Mutations in an antibody Fv against an archaeal alcohol dehydrogenase

The starting design is an antibody Fv modelled with both chains against an alcohol dehydrogenase sequence from a Nitrososphaerota archaeon. All structures and binding effects here are computational predictions rather than laboratory measurements.

Target: MERRLRNKIFEGKNCLITGATGGLGKQIAIELAQAGCNLFLTGRDNKKLELLKKELKIKNQEIEIFYKSADLRKNEDVNDLIDMVHKKNSTIDILINCAGNFPVNPLSESRM

Starting design: VH: QVQLQESGPGLVAPSQSLSITCTVSGFSLTSYGVNWVRQPPGKGLEWLGMINRDGDAAYNSALKSRLSISKDNSKSQVFLKMNSLHTDDTARYYCARKISSGLGYWGQGTTVTVSS VL: DIVLTQSPASLSASVGETVTITCRASGNIDDELAWYQQKQGKSPQLLVYYADQLLDGVPSRFSGSGSGTQYSLKINSLQPDDFGSYYCQHNYDTPYTFGGGTKLEIK

Numbering is sequential along each chain. Binder residues are marked VH or VL, and unmarked residues are the target's. CDR-H3 lies along the loop and strand from Gln61 to Glu64, while CDR-H1 and CDR-H2 reach loop residues Glu11, Gly12, Asn89 and Asp93. VL faces helical Lys53, Lys57, Lys87 and Lys88. This design is the initial baseline.

The first candidate is VH Y105F, at a CDR-H3 tyrosine that hydrogen-bonds to Glu62 and packs against it. The mutation is predicted to be detrimental to binding. Phenylalanine makes no lasting contact, suggesting that the hydroxyl holds the ring against the carboxylate.

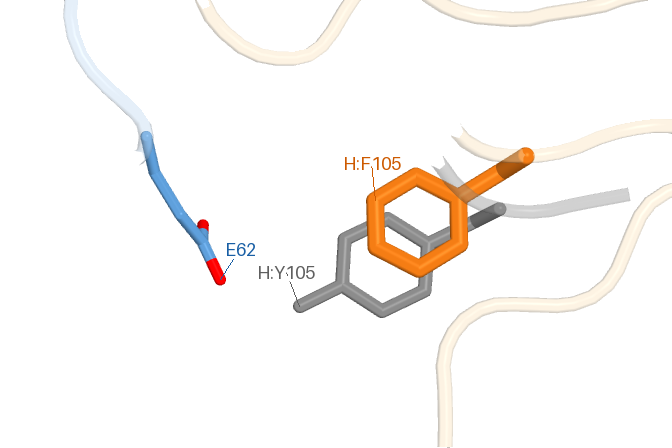
VH Y105F near Glu62, with the old side chain gray, the new one orange and target residues blue. Throughout, dashed lines are the polar contacts of just the one model drawn; a bond that most other predictions lack is treated as absent in the text.

Next come VH S100G, S101K and Y105N with VL Y50L. VH Ser100 bonds to the Glu62 and Ile63 backbone, VH Ser101 is free, VH Tyr105 holds Glu62, and VL Tyr50 lies against Lys53 and Lys57. Versus the baseline, predicted binding is far worse. No reliable pose emerges; losing both tyrosines is a plausible but untested cause.

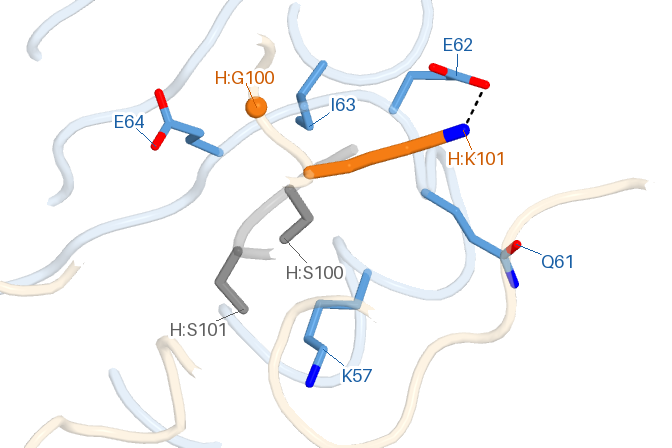
VH S100G and S101K beside Lys57 and Gln61 through Glu64.

VH S100G alone removes the serine side chain beside the Glu62 and Ile63 backbone. Predicted affinity climbs, and this becomes the baseline. Glycine makes backbone hydrogen bonds with both Gln61 and Glu62, probably because a small, flexible residue lets the two main chains fit closely.

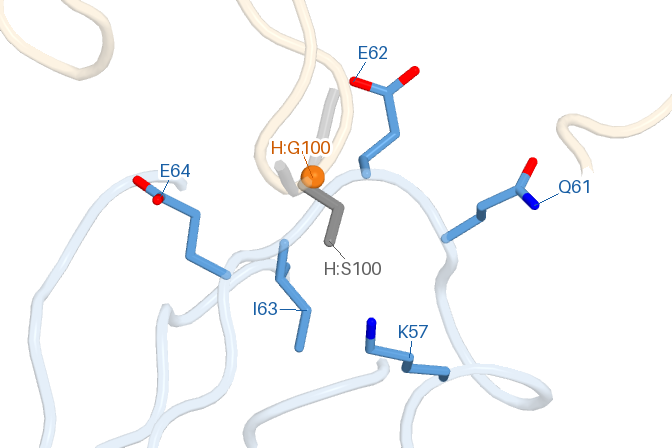
VH S100G beside Lys57 and Gln61 through Glu64.

Another candidate combines VH N52S and R53A with VL D93G and Y96A. VH Asn52 bonds to the Asn89 backbone, and VH Arg53 to the Gly12 backbone while pairing with Asp93. VL Asp93 touches Lys87, and VL Tyr96 has no stable contact. The set is predicted to be highly detrimental. It cannot be placed confidently, perhaps because several polar anchors disappear together.

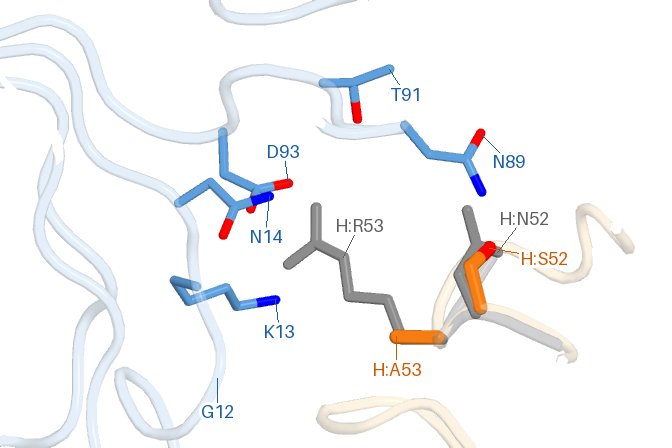
VH R53A and N52S, overlaid on the earlier pose, near Gly12, Asn89 and Asp93.

VH R53L and D54L replace that same arginine and its CDR-H2 neighbor, which hydrogen-bonds to Thr91. The pair is predicted to bind far worse than the baseline. Again the pose is uncertain. Leucines can supply neither the salt bridge nor the side-chain hydrogen bonds, so this patch probably prefers polar partners.

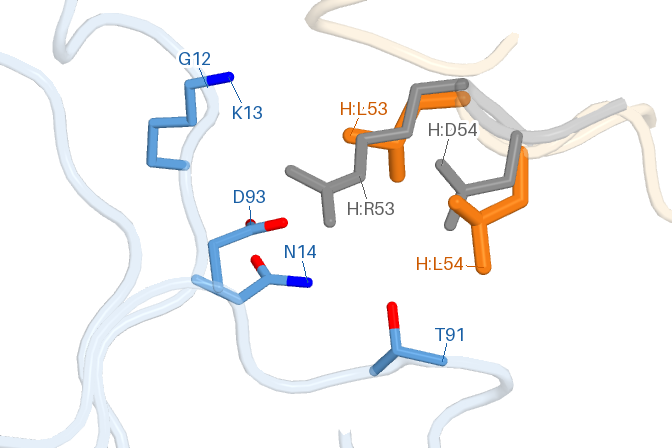
VH R53L and D54L, overlaid on the earlier pose, near Gly12, Thr91 and Asp93.

VH R53K and VL D93E alter the residues facing Asp93 and Lys87, respectively, while keeping their charges. Modelled affinity rises, and both are carried forward. The lysine retains the salt bridge and packs on Gly12, and the glutamate still touches Lys87. VH Met50 and VH Asp56 gain contacts with Asn89, although VH Asp54 now sits near the like-charged Asp93. CDR-H2 may be seated better, but neither mutation is isolated.

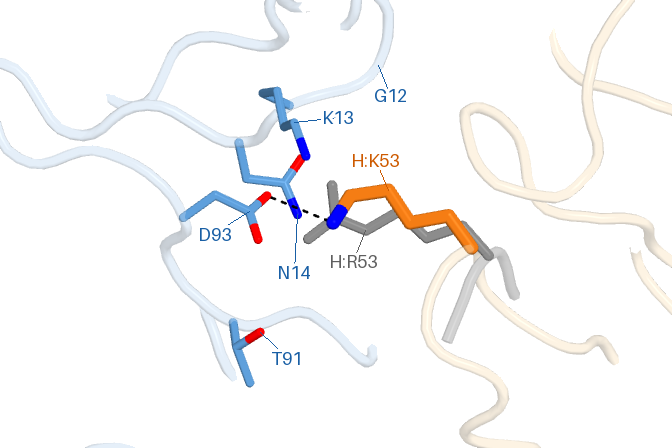
VH R53K near Gly12, Thr91 and Asp93.

VL Y92Q changes a CDR-L3 tyrosine that packs and hydrogen-bonds with Lys87 and bonds to Lys88 through its backbone. The predicted effect is neutral, so the baseline stands. Glutamine keeps the backbone bond and adds a side-chain bond to Lys88, while VL Glu32 switches from Lys88 to Lys53. The ring appears dispensable.

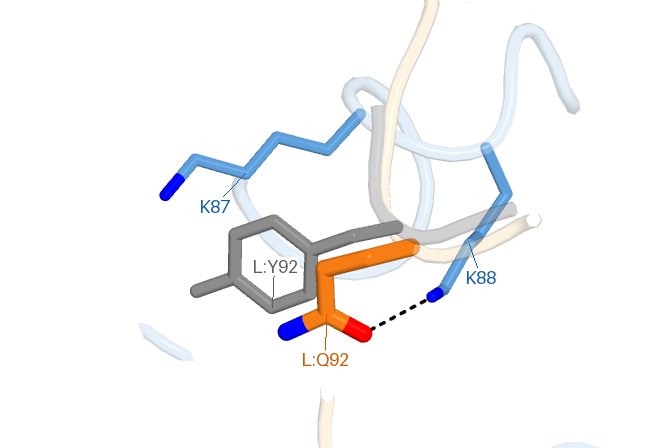
VL Y92Q beside Lys87 and Lys88.

VH S31K, N52Q and S101K are tested with VL Y49T. The VH residues respectively meet the Glu11 backbone, meet the Asn89 backbone and graze Glu64; framework VL Tyr49 packs and bonds with Gln61. Predicted binding is much weaker than the baseline's. The lysines form salt bridges to Glu11 and Glu64, and glutamine still reaches Asn89, but threonine loses Gln61 and CDR-H2 loses some packing. The added charge pairs apparently cannot compensate.

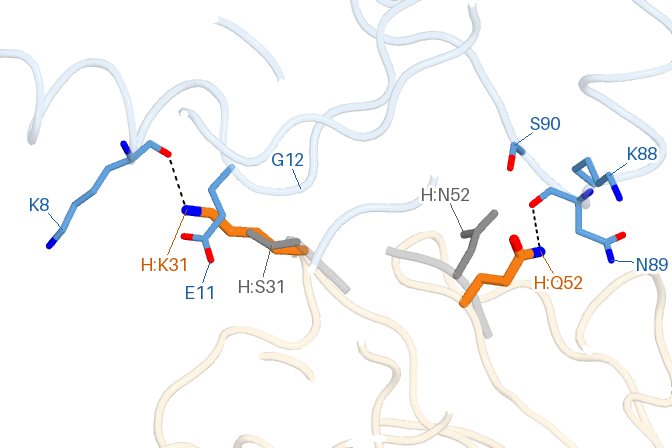
VH S31K and N52Q near Lys8, Glu11 and Asn89.

VL Y92S puts a small side chain in place of the ring against Lys87. Computed affinity is preserved, and the baseline is unchanged. The backbone bond to Lys88 survives, and VL Glu93 pairs with Lys87 as VL Glu32 releases Lys88. As with glutamine, the main chain seems to supply what matters.

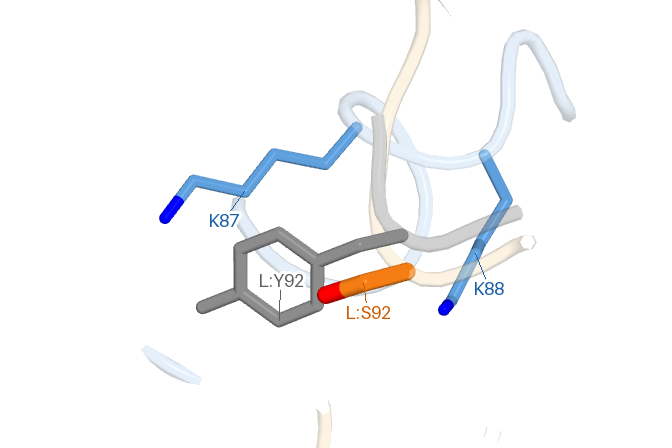
VL Y92S beside Lys87 and Lys88.

VL D56Q changes a CDR-L2 residue whose backbone bonds to Gln61. It is predicted to be neutral and is not adopted. The same bond persists, as suits a contact that needs no particular side chain.

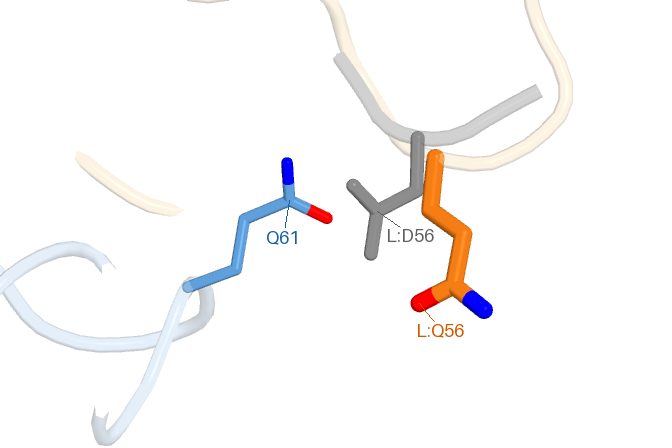
VL D56Q beside Gln61.

VH I99G and VL N91S shrink an isoleucine resting on Gln61 and Glu62 and an asparagine bonded to Glu64 and Lys88. The pair is predicted to bind about as well as the baseline, which stays. Both replacements only brush the target, while VH Lys98 gains packing on Glu64, possibly offsetting the losses.

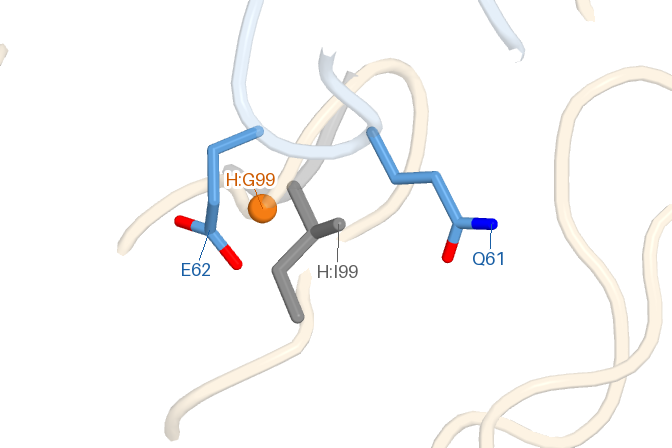
VH I99G beside Gln61 and Glu62.

VH G100T adds a branched side chain where glycine pairs with the Gln61 and Glu62 backbone. Predicted affinity falls sharply. Threonine bonds to Lys57, Gln61 and Ile63 but loses the Glu62 backbone bond, and VL Gln53 leaves Lys57. Serine also trails glycine, so close main-chain fit probably outweighs extra side-chain contacts.

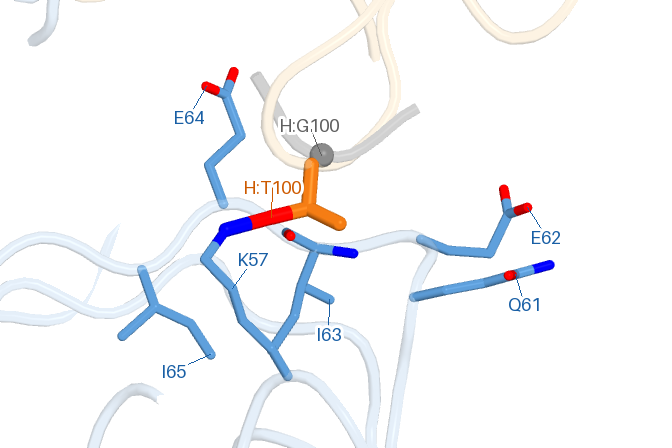
VH G100T near Lys57 and Gln61 through Ile65.

VH I99G is next combined with VL D30G, Q53N and T94V. VH Ile99 rests on Gln61 and Glu62, VL Asp30 is free, VL Gln53 touches Lys57, and VL Thr94 shares a backbone bond with Lys87. The combination is predicted to be beneficial and becomes the baseline. Asparagine adds a hydrogen bond to Lys57, valine keeps the backbone bond and packs on Asn89, and VL Asp31 pairs with Lys53. The glycines make little or no contact. The VL gains may explain the result, though none is isolated.

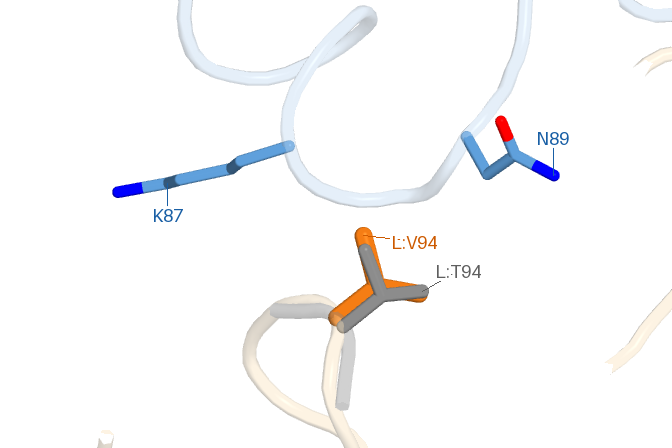
VL T94V beside Lys87 and Asn89.

VH N52K and VL Y50A replace the asparagine bonded to the Asn89 backbone and the tyrosine that packs on Lys53 and Lys57 and bonds to the Ile65 backbone. Modelled binding is far worse than the baseline's. Neither replacement holds a contact. Alanine cannot cover the lysines' aliphatic stems as a ring does, though either loss could be responsible.

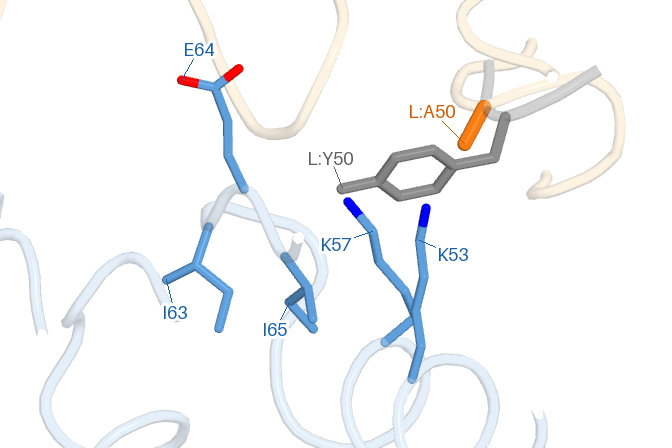
VL Y50A near Lys53, Lys57 and Ile65.

VH D54L and VL V94L change the aspartate near Asp93 and the valine touching Lys87 and Asn89. Expected affinity drops steeply. The like-charge contact goes, but the VH leucine merely grazes Thr91, and the VL leucine keeps Asn89 while losing the Lys87 backbone bond. VH Met50 and VH Asp56 also release Asn89, suggesting that one or both leucines disturb the loops.

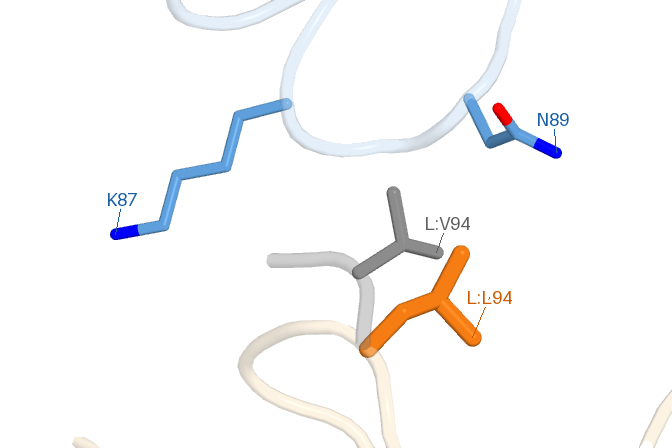
VL V94L beside Lys87 and Asn89.

VH K98R and VL Y50W enlarge the lysine paired with Glu64 and the ring against Lys53 and Lys57. Together they are predicted to be neutral, leaving the baseline in place. Arginine keeps the salt bridge, and tryptophan packs on Lys53 and Ile65, although VH Gly100 loses its Glu62 bond and VL Asn53 loses Lys57. Conserving charge and aromatic character may be enough.

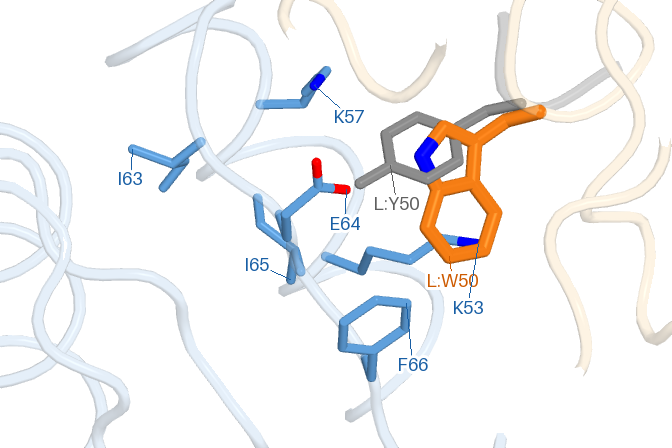
VL Y50W near Lys53, Lys57, Ile65 and Phe66.

The best design carries VH R53K, I99G and S100G with VL D30G, Q53N, D93E and T94V. It has a confidently modelled interface and is predicted to bind far better than the start.

Final design: VH: QVQLQESGPGLVAPSQSLSITCTVSGFSLTSYGVNWVRQPPGKGLEWLGMINKDGDAAYNSALKSRLSISKDNSKSQVFLKMNSLHTDDTARYYCARKGGSGLGYWGQGTTVTVSS VL: DIVLTQSPASLSASVGETVTITCRASGNIGDELAWYQQKQGKSPQLLVYYADNLLDGVPSRFSGSGSGTQYSLKINSLQPDDFGSYYCQHNYEVPYTFGGGTKLEIK

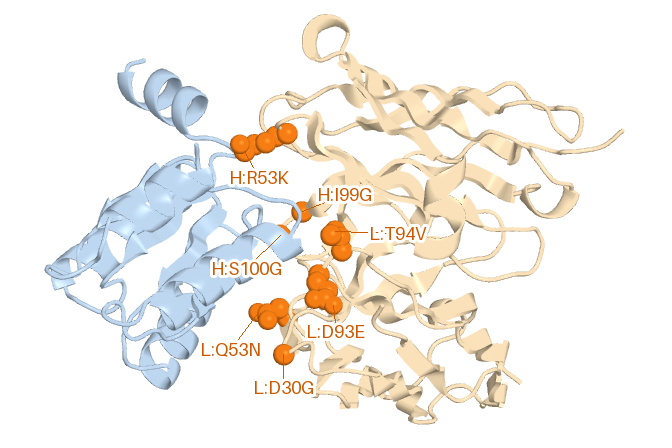
The final complex, with the target pale blue, the binder pale orange and side chains that differ from the start as orange spheres.

The predictions favor glycine at VH 100 against the Gln61 and Glu62 backbone, and tyrosine at VH 105 for Glu62. Positive side chains at VH 53, 97 and 98 meet Asp93, Glu62 and Glu64, while VH Ser31 and VH Tyr32 hold Glu11. The target's lysines appear to suit an aromatic at VL 50, asparagine at VL 53 and acids at VL 31, 32 and 93. Around Asn89, the favored design has asparagine at VH 52 and valine at VL 94, though both rest on combined mutations. VL 56 and 92 tolerate the substitutions tried.

The clearest things to avoid are threonine at VH 100 and phenylalanine at VH 105. With less certainty, the predictions also disfavor uncharged residues at VH 53, leucine at VH 54, lysine at VH 101, and non-aromatic replacements for VL Tyr49 or VL Tyr50.